Target, a DUF2004 domain-containing protein from Microbacterium: MGIEHDFFGVIESDASGSLYWSETVDAGDQTVDVSLSAPADTAVSDEALEVAQAMIATLEGLDMRAREALVAELGTPASDVTAFLLDIDEQFGPELASFITRESGDRDIDVLRSLELLRVVFHPHQVGEGDAFVSLEFALAPDESELALLVHLSIRGETVSTEYLD

Starting nanobody, numbered sequentially along the chain: QVQLQESGGGLVQPGGSLRLSCSASGSTRNIMINGWYRQALGKQRELVANIFYYGDTSYIDSVKGRFTISRDNAKNMVYLQMNSLKPEDTAVYFCNARLWPSGPGSDDNDYWGQGTQVTVSS

Backbone model:
């Protein structure tokens, strides 16, 4: 049936031995889908769950760090972020300006800062330096576009990679 | 709301193979977990395999090493490759999708296909 935890409540365990938990979480004005999952036969420590709990409790800070990782990718030609920005520009055309919530004079930065945080998924079994411990999914105007960017962060909150979901 | 439709079931000899397919339509980007379940005559429906949003997979012990779940997001397809089939694998196989919650304390977001019969007999 599951593992009882003071913060998460019941973390479900299925017949394969996988662990699963999900909830919606408010992060400022955003309502975000948050989940935690681990495959069967993997180790999930109390320490990893405490880090996930802390990140959820300060989700706005995690959101900010992930957005900084996206902006950092602008200097990389042919990166997933630049591919996403090209497709967004093509898809929205002149209507793109109506979805920009902050203006800095740099359209690419403005688009990245205007993304909505849709989902945050924790991988508490992945605690190494190069492992994605948490993945954050961003989209511009998700009712209008299915294009999305993922940011993968380690247990220390350091960027592991970014990914364009087209 | 998603719609799921299975195909690929049939009659096969012990030791044989089948590949089940599940076509998903509707709000497919909202699918958090895809799964295959099975129900033998007179028994309760049981999990066979899951594939999670970012690709991790899990299997019940009785099928590990013989069955493989996979997903093709571009085609909105989920597959179950079943090898080394045994008579005890005979069941109706159901495709499942569990969607992201729709709000705090969300209710059951499980969607099911109609099922496809797999029969393993000598």
């Amino acid at each position: 049936m599951g593992i009882e935890h003071d913060f998460f409540g019941v973390i479900e365990s299925d017949a394969s031995g996988s662990l699963y938990w999900s909830e919606t979480v408010d992060a400022g004005d955003q309502t975000v889908d948050v989940s935690l999952s681990a495959p069967a036969d993997t180790a999930v420590s109390d320490e990893a769950l405490e880090v996930a709990q802390a990140m959820i409790a300060t989700l706005e800070g995690l959101d900010m760090r992930a957005r900084e990782a996206l902006v950092a990718e602008l200097g990389t030609p042919a990166s997933d972020v630049t591919a996403f920005l090209l497709d967004i520009d093509e898809q929205f055309g002149p209507e793109l300006a109506s979805f920009i919530t902050r203006e800095s004079g740099d359209r690419d930065i403005d688009v990245l800062r205007s993304l909505e945080l849709l989902r945050v998924v924790f991988h508490p079994h992945q605690v190494g330096e190069g492992d994605a411990f948490v993945s954050l999914e961003f989209a511009l105007a998700p009712d209008e576009s299915e294009l999305a960017l993922l940011v993968h962060l380690s247990i220390r909150g350091e960027t592991v990679s970014t990914e364009y979901l087209d | 709301q998603v719609q799921l439709q299975e195909s690929g079931g049939g009659l096969v000899q012990p030791g044989g193979s089948l590949r089940l397919s599940c076509s998903a339509s509707g709000s497919t980007r909202n699918i958090m977990i895809n799964g295959w379940y099975r129900q033998a005559l007179g028994k309760q429906r049981e999990l066979v395999a899951n594939i999670f949003y970012y690709g991790d997979t899990s299997y019940i012990d009785s099928v590990k090493g013989r069955f493989t779940i996979s997903r093709d997001n571009a085609k909105n397809m989920v597959y179950l490759q079943m090898n080394s089939l045994k008579p005890e694998d005979t069941a109706v196989y159901f495709c499942n999708a569990r969607l992201w919650p729709s709000g705090p304390g969300s209710d059951d977001n499980d969607y099911w296909g109609q099922g496809t019969q797999v029969t393993v007999s000598s």

Every structure and binding outcome described here comes from computational prediction, not measurement.

## Candidate 1

If the starting design acquires D56P, which way does binding move?

Prediction: Sharply downward. Binder D56, in CDR2, rests against target P39, and with proline there no reliable complex emerges. Proline removes a charge and restricts the backbone, either of which could unsettle the loop.

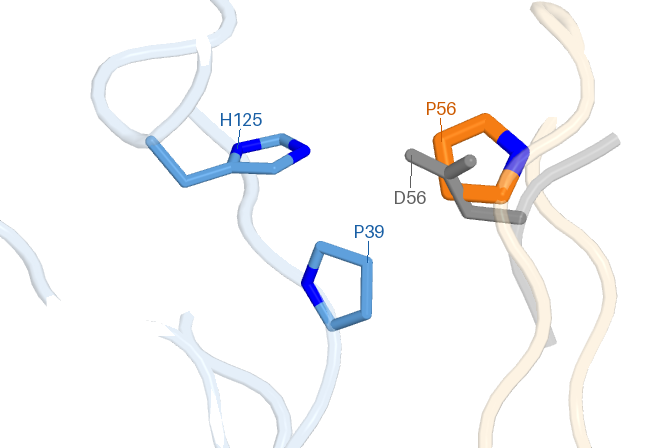
D56P beside target P39 and H125, with the old side chain gray, the new one orange and target residues blue. Each close-up shows one of several predicted models, with close polar atoms joined by dashes; only those that persist from model to model count as bonds in the text.

## Candidate 2

What is the likely effect of R29I/F52S/Y53S/G103A?

Prediction: A large loss in binding, with no dependable pose. In CDR2, F52 lies against target S18 and S37, and Y53 hydrogen-bonds to target E137. Serines would probably leave gaps there, but the CDR1 and CDR3 edits may share the blame.

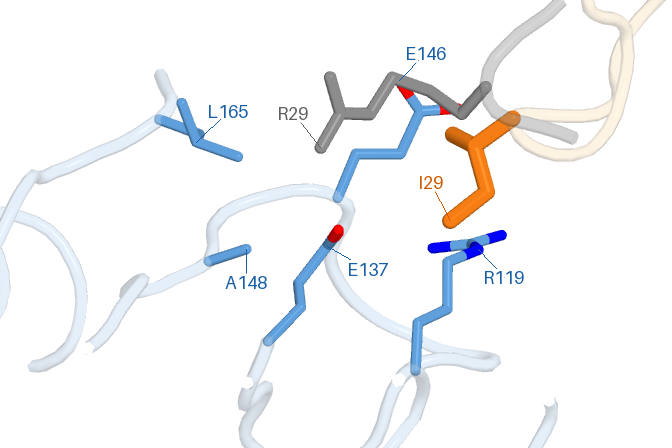
R29I, overlaid on the earlier pose, near target R119, E137 and E146.

## Candidate 3

Is binding gained or reduced with N30E?

Prediction: Reduced. Binder N30, in CDR1, only grazes target R119. Glutamate could in principle pair with that arginine, yet the variant finds no clear placement, and the contacts do not explain why.

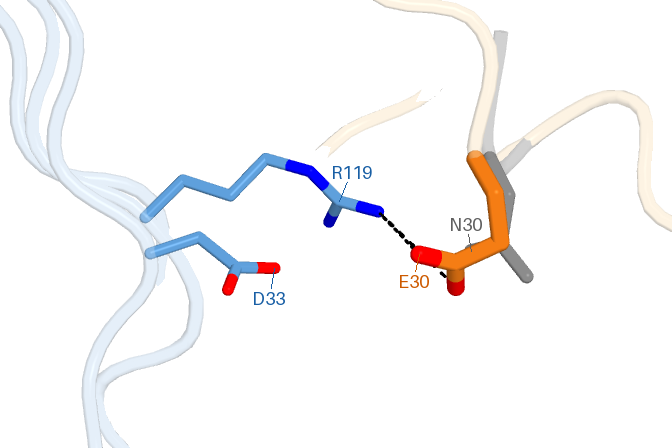
N30E with target D33 and R119.

## Candidate 4

Does R29K damage binding to the target?

Prediction: It does, severely. Binder R29, in CDR1, hydrogen-bonds to target R119 through its backbone. Lysine keeps that backbone and the positive charge but yields no convincing complex, suggesting that arginine's reach or guanidinium group matters.

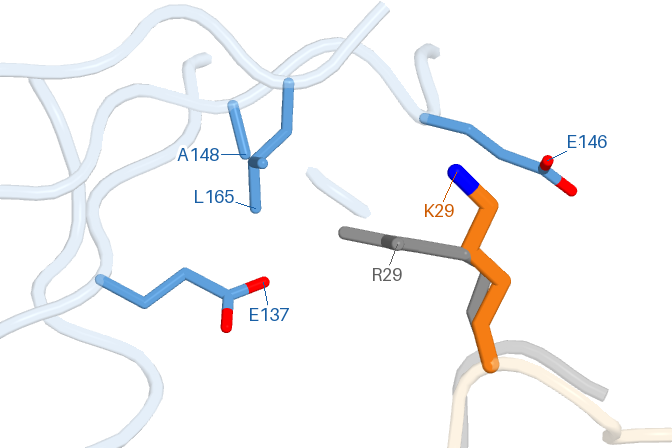
R29K with target E137, E146, A148 and L165.

## Candidate 5

Does the W100F variant bind more tightly than the starting design?

Prediction: Yes, more tightly, and W100F is carried forward. This CDR3 ring sits against target D33, S35, R119 and V121 both before and after. Binder L47 gains contact with target S16, and binder P101 with target D33, so the smaller ring may let the surfaces settle closer.

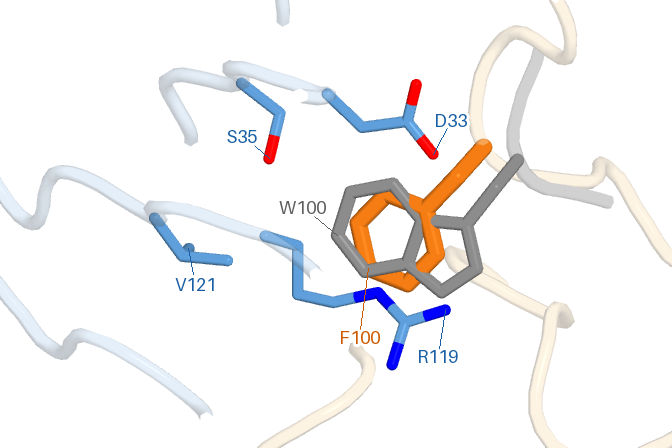
W100F with target D33, S35, R119 and V121.

## Candidate 6

If the best design so far acquires S58T, which way does binding move?

Prediction: Steeply downward. Binder S58, in CDR2, hydrogen-bonds to target S18 and the backbone of target A40. Threonine instead bonds to target S16 and leans on P39. Its extra methyl group may keep the hydroxyl from its former position.

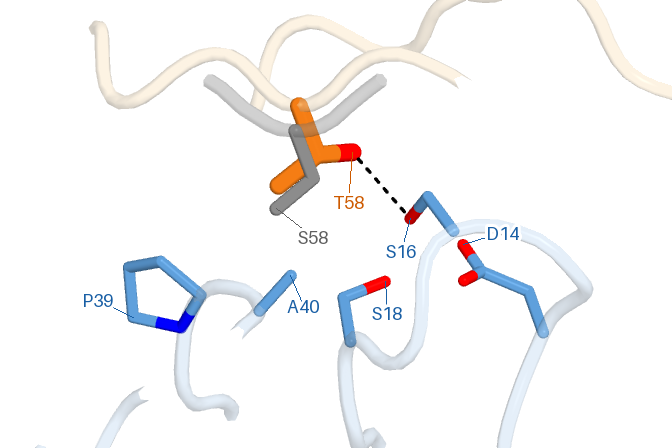
S58T with target S16, S18, P39 and A40.

## Candidate 7

What is the likely effect of R29Y/Y54V/D56I/R98S?

Prediction: A large loss in binding, and the placement becomes uncertain. The edits remove the CDR2 ring of Y54, which covers target V121, H123, S135 and L150, and the salt bridge from CDR3's R98 to target E12. Either could matter, as could replacing binder R29 or D56.

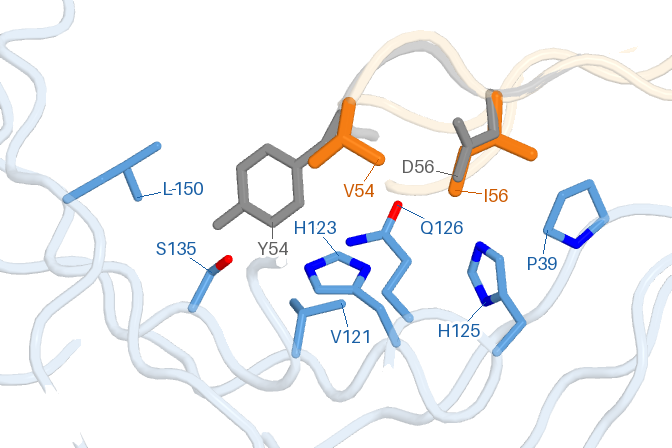
Y54V/D56I, overlaid on the earlier pose, near target P39, V121, H123 and L150.

## Candidate 8

Is binding gained or reduced with Y53F?

Prediction: Greatly reduced. Binder Y53, in CDR2, hydrogen-bonds to target R119 and E137. Phenylalanine lacks only the hydroxyl, yet gives no reliable pose. This charged patch appears to need a polar partner.

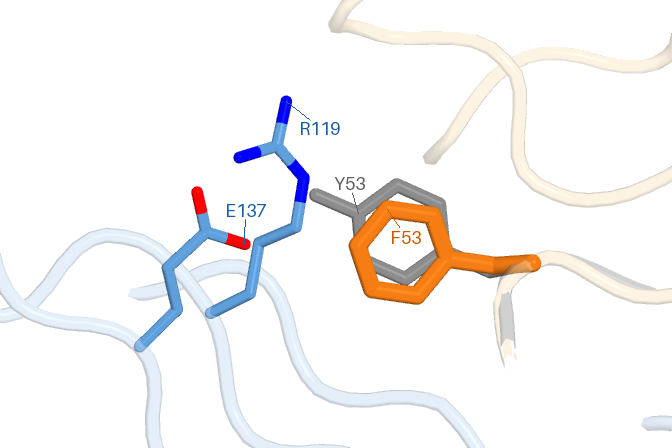
Y53F with target R119 and E137.

## Candidate 9

Does I33R/F52L/Y59W/F100Y damage binding?

Prediction: It does; binding suffers. In CDR3, Y100 adds a hydrogen bond to target S35 but loses touch with V121. In CDR2, L52 trades target S18 and S37 for Y20 and P39, while W59 stays peripheral. CDR1's R33 still meets target Y20. New hydrogen bonds apparently do not offset the other changes, though no single edit can be blamed.

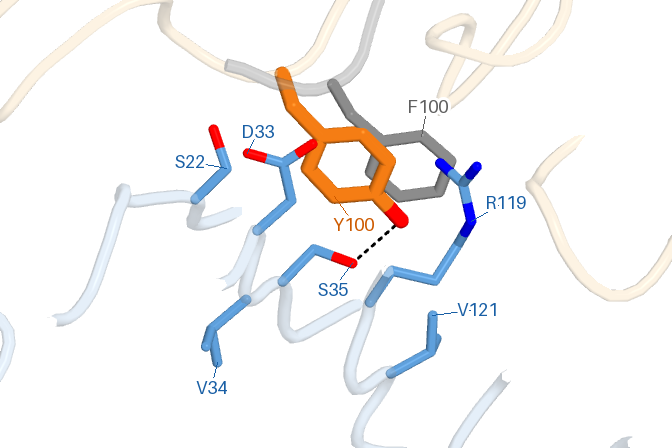
F100Y with target D33, V34, S35, R119 and V121.

## Candidate 10

Does the Y54W/S58A/R98K/G103V variant bind more tightly than the best design so far?

Prediction: No, far less tightly, with no settled pose. In CDR2, alanine cannot make serine's side-chain bonds to target S18 and A40, and tryptophan may crowd the patch around target V121. In CDR3, lysine has less reach toward target E12, and valine may stiffen the loop. These effects cannot be separated.

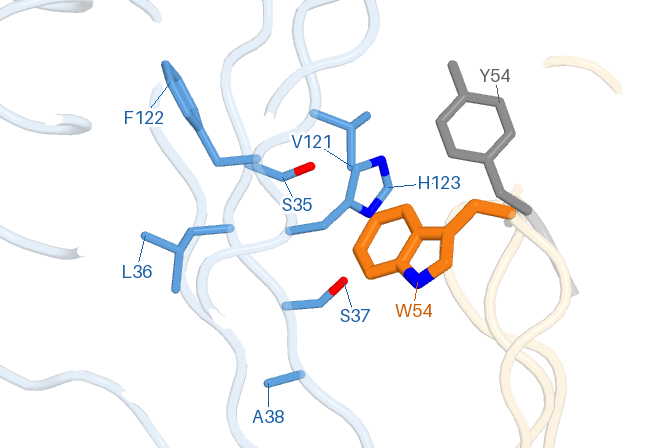
Y54W, overlaid on the earlier pose, near target S35, S37, V121 and H123.

## Candidate 11

If the best design so far acquires R29W, which way does binding move?

Prediction: Far downward. In this design, CDR1's R29 also hydrogen-bonds to the backbone of target S145 and E146. A bulky, rigid indole probably cannot reproduce those bonds, and no trustworthy complex emerges.

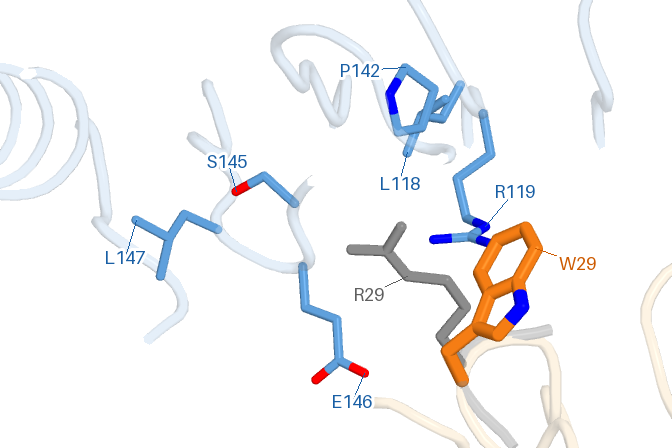
R29W with target R119, S145 and E146.

## Candidate 12

What is the likely effect of Y53R?

Prediction: A large gain in binding, so Y53R joins W100F. At this CDR2 position, a salt bridge to target E137 replaces the tyrosine's hydrogen bonds. The pairing seems to outweigh the nearby positive charge of target R119. Elsewhere, binder R29 gains a bond to the backbone of target L147, while binder S58 loses its bond to target S18.

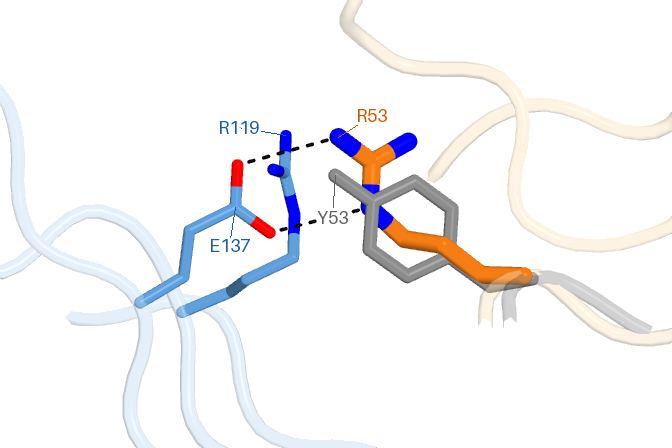
Y53R with target R119 and E137.

## Candidate 13

Is binding gained or reduced with F52Y/R53K/Y54H/Y59R?

Prediction: Heavily reduced, without a clear placement. All these edits lie in CDR2. Lysine may reach target E137 less well, histidine offers less surface to target V121 and L150, and tyrosine adds a hydroxyl near target S18 and S37. Binder Y59 only brushes target S16. The cause remains unresolved.

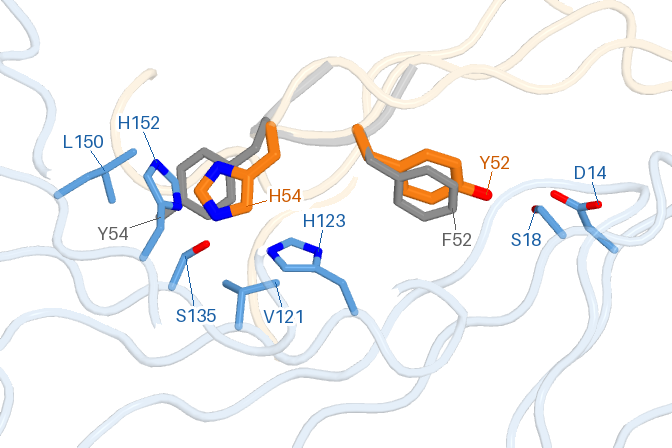
F52Y/Y54H, overlaid on the earlier pose, near target S18, V121, H123 and L150.

## Candidate 14

Does R29N damage binding?

Prediction: It does, badly. Here CDR1's R29 forms a salt bridge with target E146 and hydrogen-bonds to the target backbone at P142, S145, E146 and L147. Asparagine only skims target R119 and E146, probably because it is neutral and too short to engage that loop.

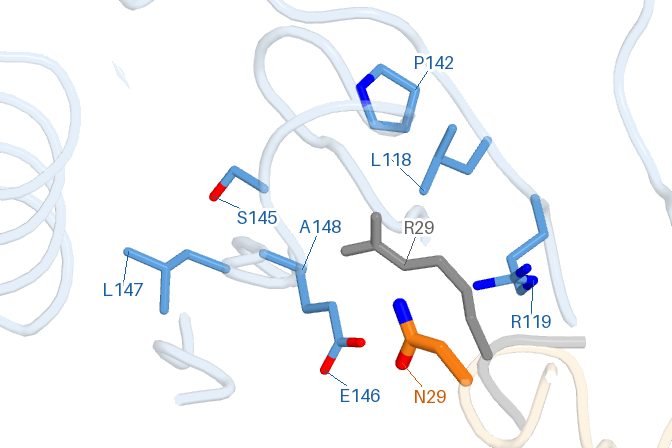
R29N with target R119, P142, S145, E146 and L147.

## Candidate 15

Does the Y54L variant bind more tightly than the best design so far?

Prediction: No, less tightly. Binder Y54, in CDR2, lies across target V121, S135 and L150 and hydrogen-bonds to E137. Leucine contacts only target H123. A branched side chain seems to cover these strands less well than a flat ring.

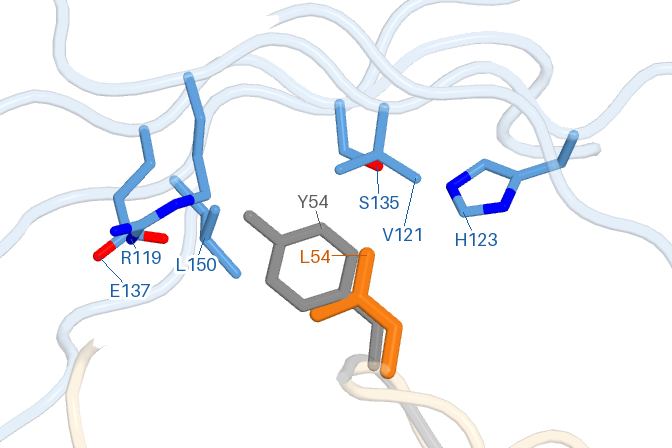
Y54L with target V121, H123, S135, E137 and L150.

## Candidate 16

If the best design so far acquires Y54V/S58E/P101R/S102W, which way does binding move?

Prediction: Strongly downward, leaving no dependable pose. In CDR2, valine removes the ring over target V121 and L150, and glutamate replaces the small serine bonded to target A40. The CDR3 edits add bulk where there was little or no contact. Any of these could contribute.

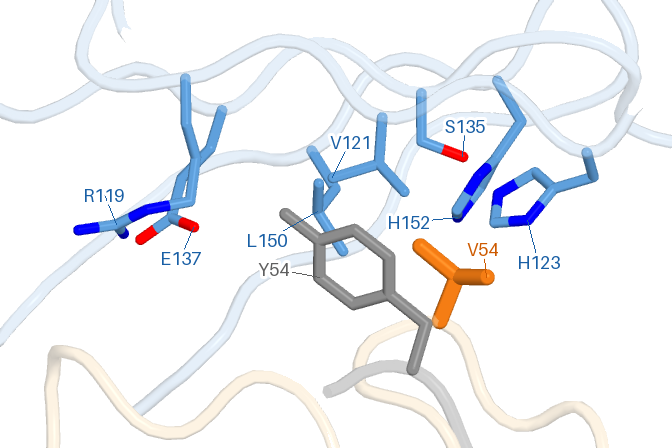
Y54V with target V121, H123, S135 and L150.

## Candidate 17

What is the likely effect of M32D/Y54F/S102G/P104R?

Prediction: A gain in binding, and all four edits are kept. In CDR1, D32 retains methionine's contact with target Y20 and adds hydrogen bonds to Y20 and S35. In CDR2, F54 gives up the bond to target E137 but extends onto H123 and H152. In CDR3, G102 gains a backbone bond to target D33, while position 104 still makes no lasting contact. Together these may outweigh the bonds that binder R29 loses, but no edit can be credited alone.

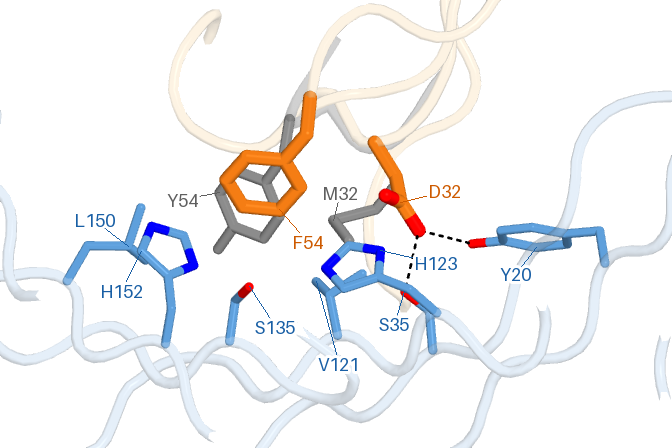
M32D/Y54F with target Y20, S35, V121, H123 and H152.

## Candidate 18

Is binding gained or reduced with F52V/S58Y/R98N/G102N?

Prediction: Greatly reduced, with no convincing complex. In CDR2, valine shrinks the side chain lying on target S18, S37, A38 and P39, and tyrosine may crowd target A40. In CDR3, the asparagines remove the salt bridge to target E12 and replace the flexible glycine bonded to target D33. Their individual costs are unknown.

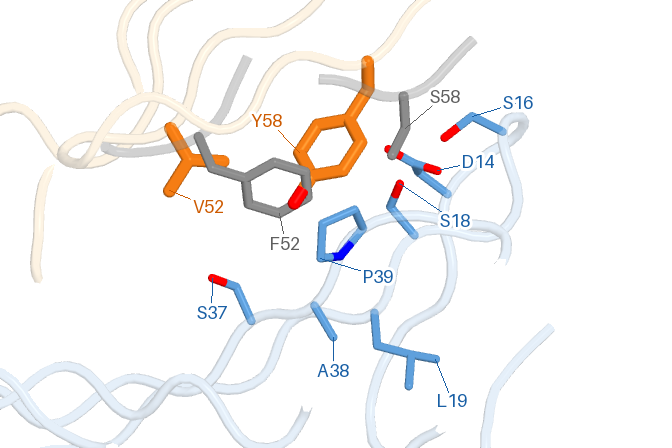
F52V/S58Y with target S16, S18, S37, A38 and P39.

## What the predictions favor

The best design overall is candidate 17, which carries M32D/Y53R/Y54F/W100F/S102G/P104R and is predicted to bind far better than the start.

Its sequence: QVQLQESGGGLVQPGGSLRLSCSASGSTRNIDINGWYRQALGKQRELVANIFRFGDTSYIDSVKGRFTISRDNAKNMVYLQMNSLKPEDTAVYFCNARLFPGGRGSDDNDYWGQGTQVTVSS

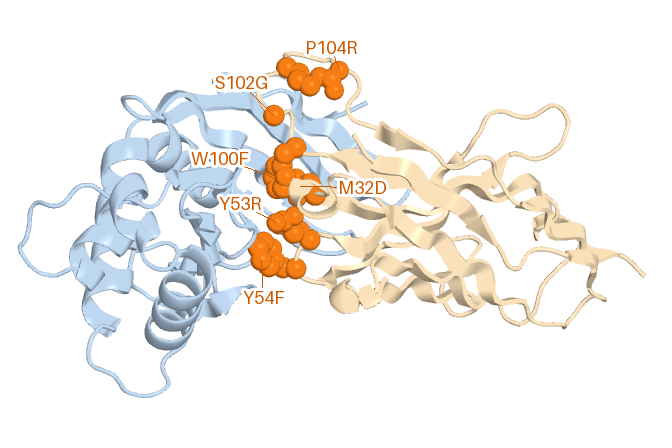
The final complex, with the target pale blue, the binder pale orange and side chains that differ from the start as orange spheres.

The predictions favor aromatic rings laid on the target's strands, with charged partners around them. Single edits support arginine at binder position 53, paired with target E137, and phenylalanine at binder position 100, against target D33, S35, R119 and V121. Binder position 54 appears to suit tyrosine or phenylalanine over target V121 and L150, and binder position 58 a small serine beside target A40.

The modelled interface also uses binder F52 on target S18 and S37, binder D32 bonded to target Y20 and S35, binder G102 bonded to target D33, and binder R98 paired with target E12. These positions change only in groups, so their individual needs are less certain. Arginine is favored at binder position 29, where every replacement fares much worse, although it is not among the final design's main contacts.

On the binder, the predictions argue against proline at 56, glutamate at 30, threonine at 58, a nonpolar ring at 53 and a branched aliphatic side chain at 54. They also warn against assuming that a similar side chain is a safe substitute: R29K, Y53F and S58T each bring a large predicted loss.